Researcher: The target is Clp protease from Escherichia coli. Its site combines an N-terminal strand with neighbouring helices and loops.

Target sequence: ITTHNLSNVESIANVIYMAGEVRTANPLSRFLLHPLHWGFAAPSADHLRLREWASCLDDDLNRFIQIMDIETKKKNPSEIADWKDLITSATILHPGRASELGIVHQVEAATIPTESIRWWVL

Starting 64-residue minibinder: GGSYHRTIDVTIPDHDIDLARATVASIVESSPNKDDILIIIPSRYDDDTDPVDIVLEVYGEDNN

This is the structural model for those sequences.
């Protein structure tokens, strides 16, 4: 499977992007790394609920860090990036730097075919 | 034979790594040729949105 960043991959979309065995990116694209966030549907929460949500977000952050570290080291086994710092600092990466860090395998433009079939995800 | 294309609109809570990975797995499982799948991520996101709306452009080759 190949994943391609056409313009902007940010937040949870980075998890989808990193699922590619081969990862490509347009020359003028970017990757935005920042902590995952959780929108709360309930209008109120007690103290224990808030602690539960914070713990879940901490776990999600740790899993995101591990995904980035593992997958980038598959490409660049000697990279020493601090993924926790990169994610928590709201880092913008352009394809050249993303390639050095192991996010991108190849910088190249993609061409969208002229025929398409619409699908719905329900 | 030839190539095919589909557009997938998915709504994923921004923290939901499992749903994000399941989305990719579903794309692989529903594809006619599991060896030749290209997923293009063309969408821009508003940081204030939750859950996140993601548009995926999926391309594949038919091995007829």
């Amino acid at each position: 499977i190949t994943t391609h960043n056409l313009s902007n991959v940010e937040s949870i979309a980075n998890v989808i992007y990193m699922a590619g065995e081969v990862r490509t990116a347009n020359p003028l694209s970017r990757f935005l790394l920042h902590p995952l966030h959780w929108g709360f549907a309930a209008p109120s929460a007690d103290h224990l609920r808030l602690r539960e949500w914070a713990s879940c977000l901490d776990d999600d952050l740790n899993r995101f860090i591990q995904i980035m570290d593992i997958e980038t080291k598959k490409k660049n086994p000697s990279e020493i990036a601090d993924w926790k710092d990169l994610i928590t600092s709201a880092t913008i990466l352009h394809p050249g730097r993303a390639s050095e860090l192991g996010i991108v395998h190849q910088v190249e433009a993609a061409t969208i075919p002229t025929e398409s079939i619409r699908w719905w995800v329900l | 034979g030839g190539s095919y294309h589909r557009t997938i609109d998915v709504t994923i809570p921004d923290h939901d790594i499992d749903l994000a990975r399941a989305t990719v797995a579903s794309i692989v499982e529903s594809s006619p040729n599991k060896d030749d799948i290209l997923i293009i991520i063309p969408s821009r996101y508003d940081d204030d949105t939750d859950p996140v709306d993601i548009v995926l452009e999926v391309y594949g080759e038919d091995n007829n």

Modeller: The structures and binding effects are all predictions, and experiments might show something different. The binder's second strand pairs with the target's N-terminal strand, its helix lies against target helices, and the loop before that helix meets target H37 and W38. Each mutant is built on and compared with the best design so far, and only improvements carry forward.

Researcher: What does D18H/I40L do?

Modeller: It is expected to hurt. Binder helix residue D18 forms a salt bridge with target R63, whereas histidine finds no lasting partner. On the second strand, L40 keeps isoleucine's contacts with target H4 and L6 and adds I112. The lost charge pair seems the likelier cause, though neither substitution is isolated.

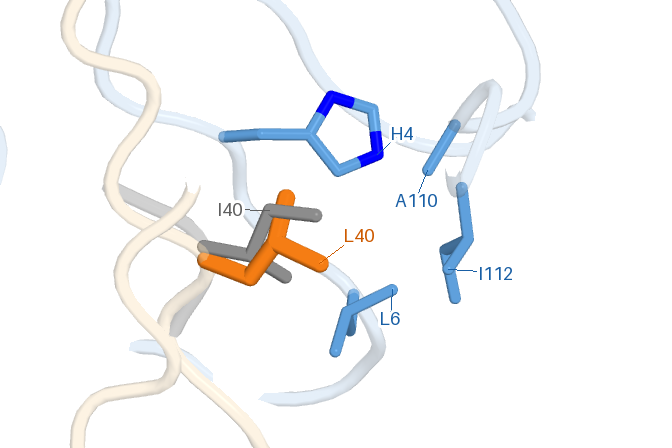
I40L near target H4, L6, A110 and I112, with the old side chain gray, the new one orange and target residues blue. Throughout, dashed lines are the polar contacts of just the one model drawn; the discussion ignores those that don't recur across predictions.

Researcher: And D9Y/R44K/Y45Q?

Modeller: Little change is expected. On the second strand, Q45 retains tyrosine's contact with target A13 and adds hydrogen bonds to the backbone of N8 and E10, without a net gain for the mutant. Binder position 44 only grazes target S7 and N8 either way, and first-strand Y9 just reaches target L122.

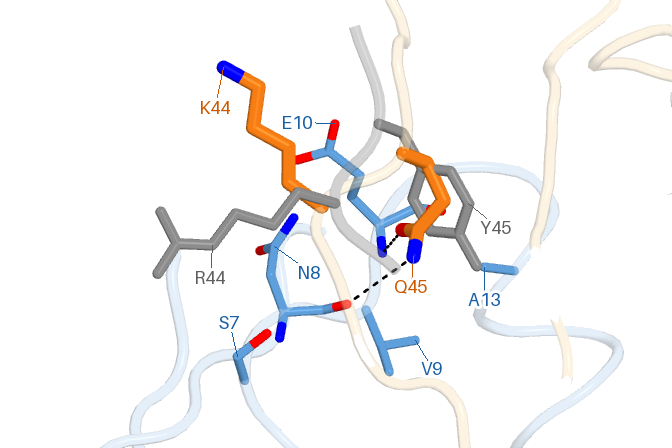
Y45Q and R44K beside target S7, N8, E10 and A13.

Researcher: How does T7L/D18K fare?

Modeller: This pair is expected to hurt badly, and the binder cannot be placed reliably. Its first-strand T7 has no stable contact to lose. Lysine at 18, however, reverses the charge facing target R63, plausibly turning attraction into repulsion.

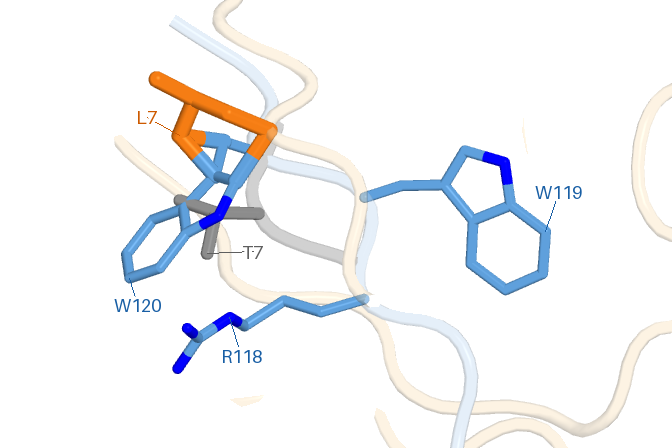
T7L with target R118, W119 and W120.

Researcher: What about L38P/R44N?

Modeller: It is expected to hurt, leaving the pose uncertain. In the binder's second strand, L38 rests against target T2, while R44 skims target S7 and N8. Proline lacks an amide hydrogen and restricts the backbone, so it may distort the pairing strand.

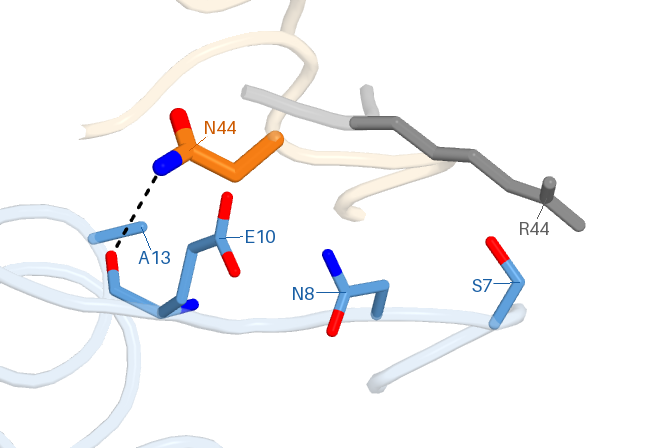
R44N near target S7, N8, E10 and A13.

Researcher: What happens with H15Y/I41S/D47Q?

Modeller: Together they are expected to hurt. Binder loop residue H15 hydrogen-bonds to target W38 and D60; tyrosine keeps only packing against W38. Small, polar S41 loses isoleucine's packing with target V9 and Y17 and its backbone bonds to H4 and L6. Loop substitution D47Q removes a negative charge near target E10, but any benefit appears outweighed.

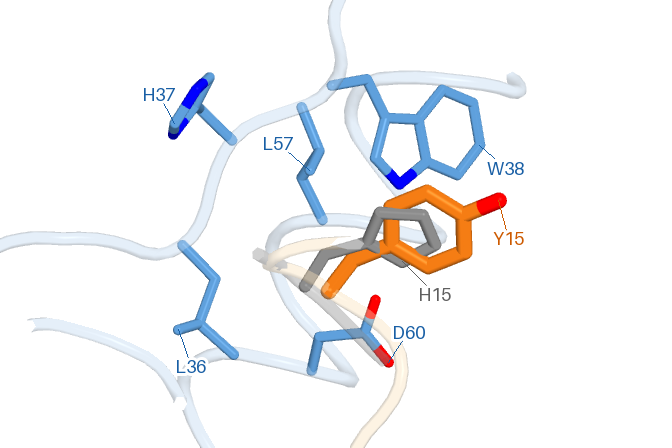
H15Y among target L36, H37, W38 and D60.

Researcher: And V24M/D47N?

Modeller: The expected effect is neutral. Binder helix residue V24 touches target I16 and A19, while methionine keeps only A19. D47N removes the like charge near target E10. The pose shifts and the strand pairing rearranges, so gains and losses may cancel.

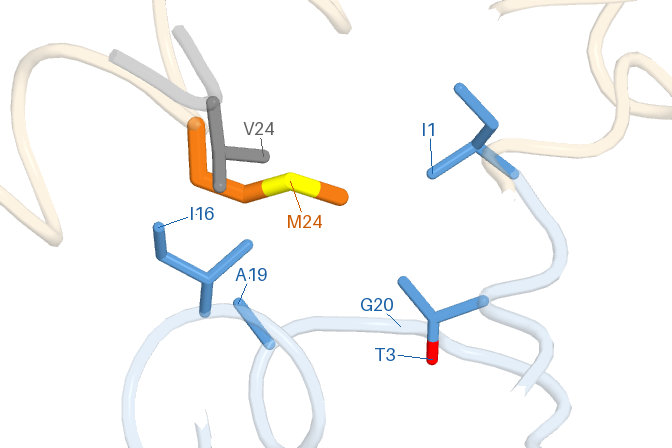
V24M near target I16, A19 and G20.

Researcher: What comes of H5N/D9Y/V52W?

Modeller: Predicted binding stays about the same. On the first strand, N5 replaces a glancing contact with hydrogen bonds to target S116 through W119, while binder Y9 has no steady partner. Third-strand W52 reaches target E10, S11 and I12, which valine does not. Extra contacts alone evidently need not improve a design.

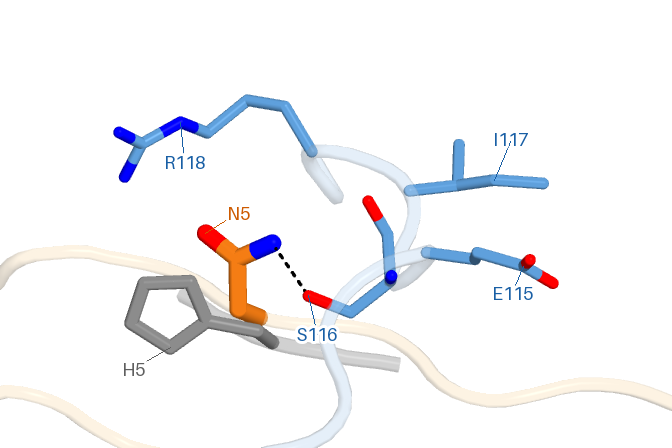
H5N alongside target E115, S116, I117 and R118.

Researcher: How about Y45V/D50E?

Modeller: No real difference is expected. The shorter V45 loses contact with target A13. On the third strand, E50 lies against target H37 and G39 instead of W38 and G39, losing a hydrogen bond to the G39 backbone. Those original contacts seem dispensable in this design.

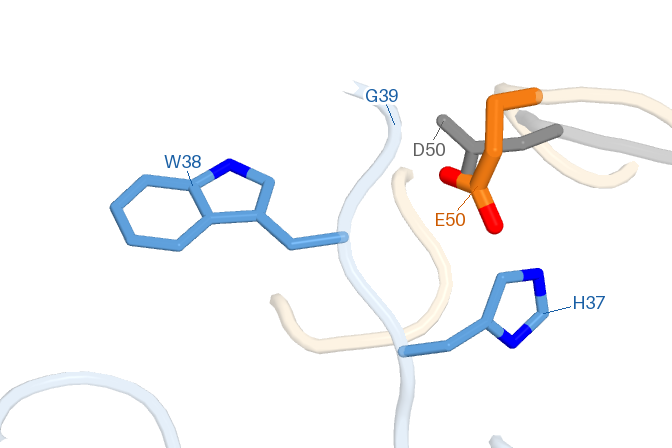
D50E beside target H37, W38 and G39.

Researcher: What does A20M/I37K do?

Modeller: It is expected to hurt severely, with no dependable pose. Binder helix residue A20 fits against target I12 and V15, where methionine may be too bulky. Second-strand I37 touches target I1 and pairs with the T2 backbone; charged lysine may suit that nonpolar neighbour poorly. Either could be responsible.

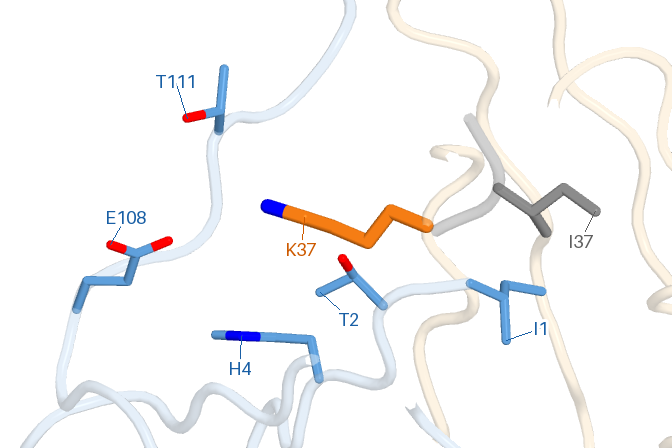
I37K near target I1, T2 and H4.

Researcher: And R21L/T49K/P51T?

Modeller: This mutant is expected to help, and becomes the best design so far. In the binder helix, R21 only brushes target V15 and I67, whereas leucine settles against V15, plausibly a better match for that hydrophobic surface. Loop residue K49 and third-strand T51 make little or no contact. Binder D14 gains a backbone bond with target H37, while binder H15 loses target D60. The credit belongs to the three substitutions together.

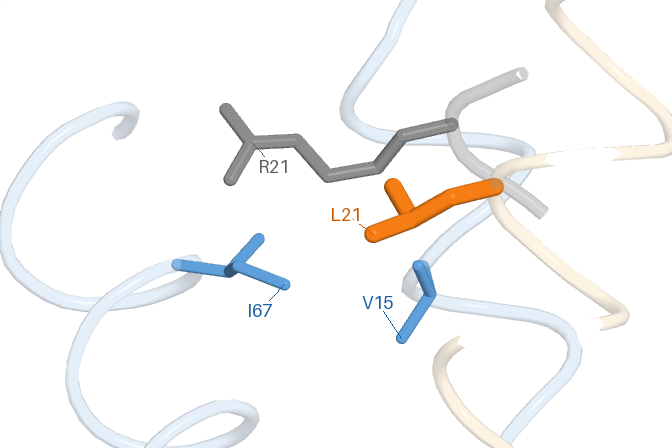
R21L with target V15 and I67.

Researcher: What about D16A/K49I?

Modeller: These loop substitutions are expected to hurt greatly. Binder position 16 hardly meets target I12 either way, and I49 trades a faint contact with target G39 for packing and a hydrogen bond at H37. Binder D14 loses its backbone pairing with that histidine, and binder I41 loses target T3 and I16. Contacts at the substituted positions do not explain so large a drop.

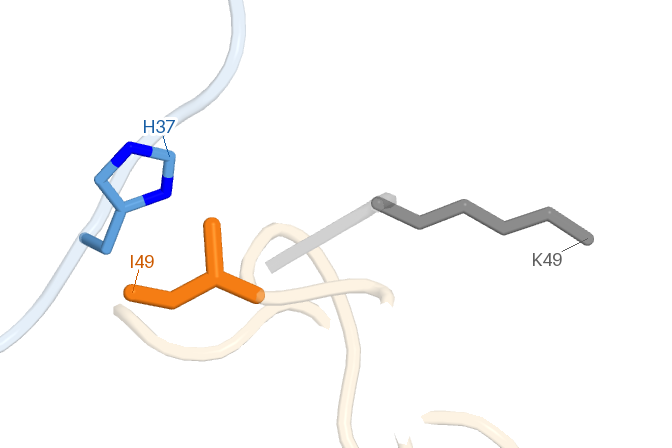
K49I near target H37, with the old binder laid onto the new pose.

Researcher: How does S3Q/P42I fare?

Modeller: It is expected to help, so both substitutions carry forward. First-strand Q3 gives up a marginal contact with target P113. Second-strand I42 contacts target L6 just as proline does, and binder T23 gains target I16. Isoleucine may support the strand's shape better, but the contacts alone explain little.

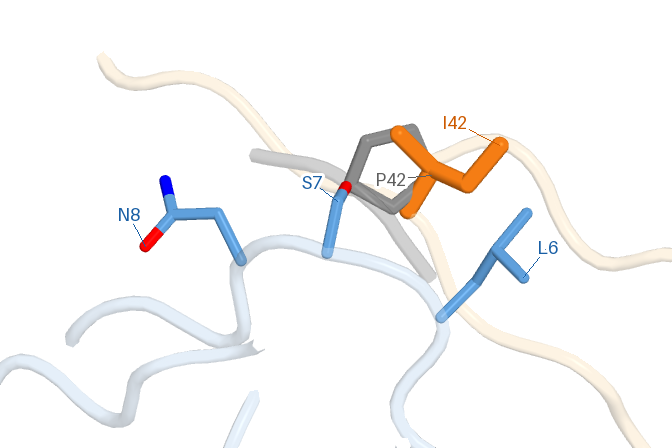
P42I beside target L6, S7 and N8.

Researcher: What happens with V28S/L38V?

Modeller: The pair is expected to hurt. Binder helix residue V28 nestles against target I1, which serine scarcely reaches. Position 38 keeps its contact with target T2, so lost hydrophobic packing at 28 is the more apparent explanation.

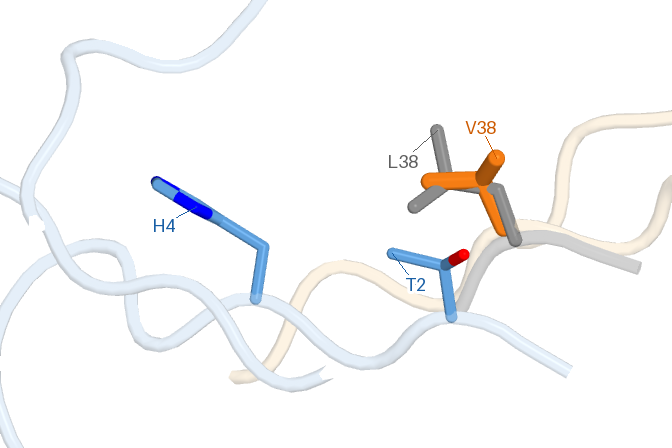
L38V with target T2 and H4.

Researcher: And A20G/I37M/E57M?

Modeller: This combination is expected to hurt. Glycine at 20 loses alanine's packing against target V15 and may loosen the binder helix. Binder M37 preserves the contacts with target I1 and T2, while third-strand position 57 swaps a slight touch on target W120 for one on L6.

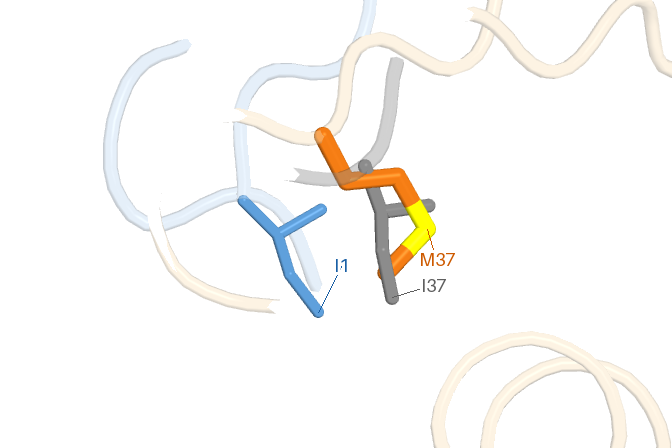
I37M next to target I1.

Researcher: What comes of Y45Q/V52A/Y59M?

Modeller: It is expected to hurt a great deal. Binder Y45 now lies against target E10 and H34 and hydrogen-bonds to H37; glutamine bonds to E10, S11 and H34 but loses the packing. On the third strand, A52 largely loses valine's contact with target I12, and position 59 moves from target P113 to I112. Y45Q appears in an earlier neutral mutant, so the cost may reflect its changed surroundings or the accompanying substitutions.

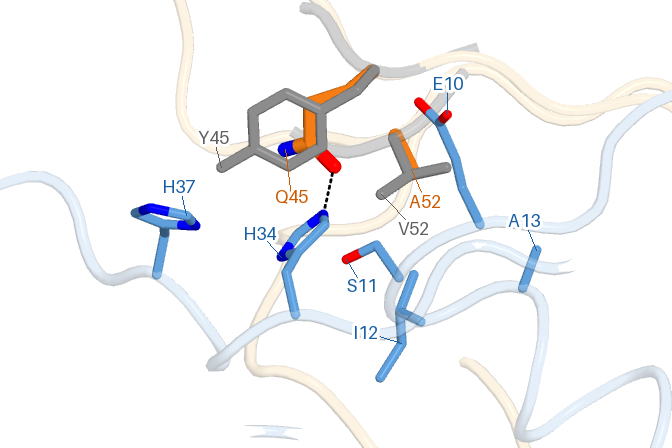
Y45Q and V52A among target E10, S11, I12, H34 and H37.

Researcher: How about H15T/Y45Q?

Modeller: These are expected to hurt. Binder T15 keeps a hydrogen bond to target W38 and touches L36 and D60, but loses histidine's packing and backbone bond with H37. Binder Q45 bonds to target E10 and H34 while also letting go of H37. A weaker hold on that target loop could explain the result.

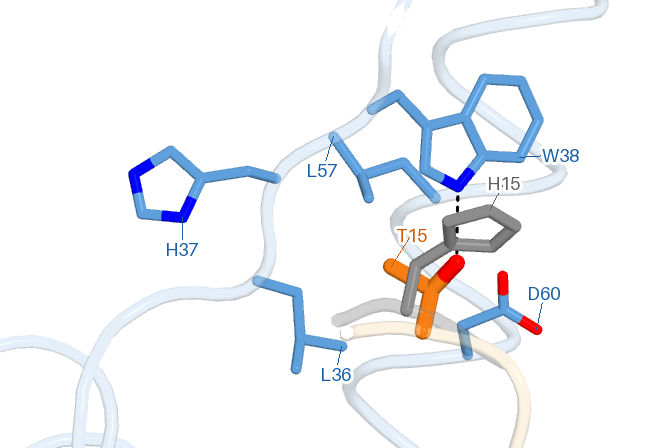
H15T near target L36, H37, W38 and D60.

Researcher: What does P13M/V24W/I39S do?

Modeller: The mutant is expected to hurt sharply. Second-strand I39 packs against target I1 and T3 and pairs with the backbone of T2 and H4; serine merely brushes H4. Bulky W24 keeps target A19 but leaves I16 for I1, T3 and G20, while first-strand position 13 stays peripheral. Nearby backbone bonds change partners, suggesting disrupted strand pairing.

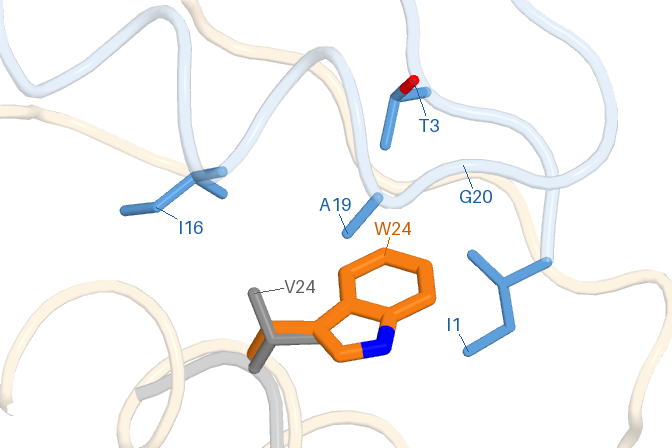
V24W among target I1, T3, I16, A19 and G20.

Researcher: And D9S/I41W?

Modeller: It is expected to hurt heavily. Binder I41 fits among target T3, V9, I16 and Y17 and pairs with H4 and L6. Tryptophan instead touches target L6 and hydrogen-bonds to S7 as the pose shifts, suggesting its ring is too large. D9S removes only a faint contact with target W120.

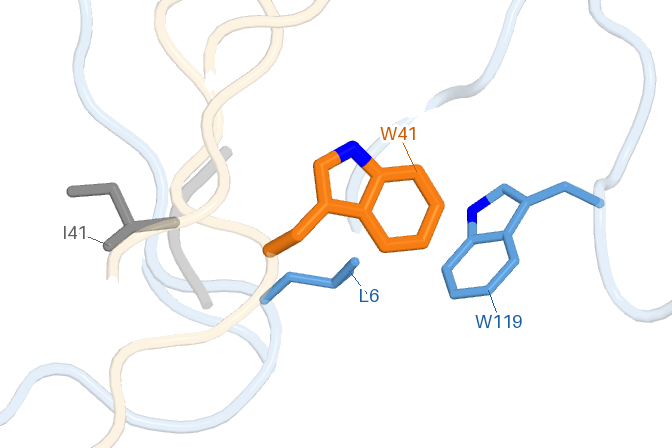
I41W near target L6 and W119, with the old binder laid onto the new pose.

Researcher: Which design is best overall?

Modeller: The one carrying S3Q/R21L/P42I/T49K/P51T. It is predicted to bind far better than the start, with a confidently modelled interface.

Its sequence is: GGQYHRTIDVTIPDHDIDLALATVASIVESSPNKDDILIIIISRYDDDKDTVDIVLEVYGEDNN

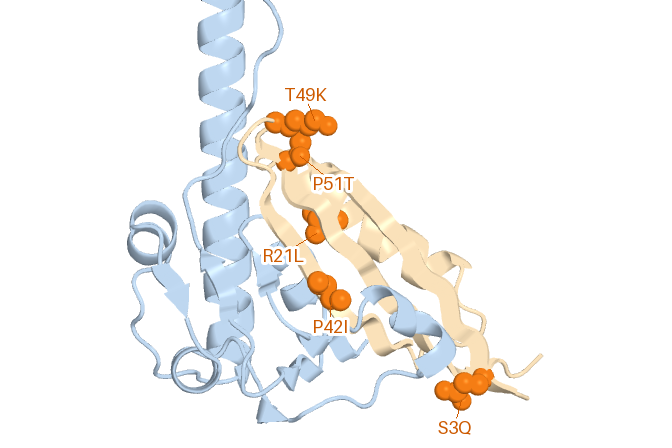
The final complex, with the target pale blue, the binder pale orange and side chains that differ from the start as orange spheres.

Researcher: What does this target want from a binder?

Modeller: The predictions favor three features, though individual roles are inferred because every mutant combines substitutions. The first is a hydrophobic strand at binder positions 37 to 42, paired with the target's N-terminal strand. Isoleucines at 39 and 41 supply both backbone bonds and close packing, and isoleucine also suits 42.

The second is a nonpolar helix face against target I12, V15, I16, A19 and I1, formed by binder I17, a small A20, L21, V24 and V28. Beside it, binder position 18 is best kept acidic to meet target R63.

The third is hydrogen bonding and packing around target H37 and W38, supplied by binder D14, H15 and Y45, with binder V52 covering target I12 nearby.

The predictions disfavor proline within the pairing strand, serine at hydrophobic positions 28, 39 and 41, lysine at 18 or 37, glycine at 20, and extra bulk at 20 or 41. Replacing binder D16 and K49 together also looks costly, despite their sparse contacts.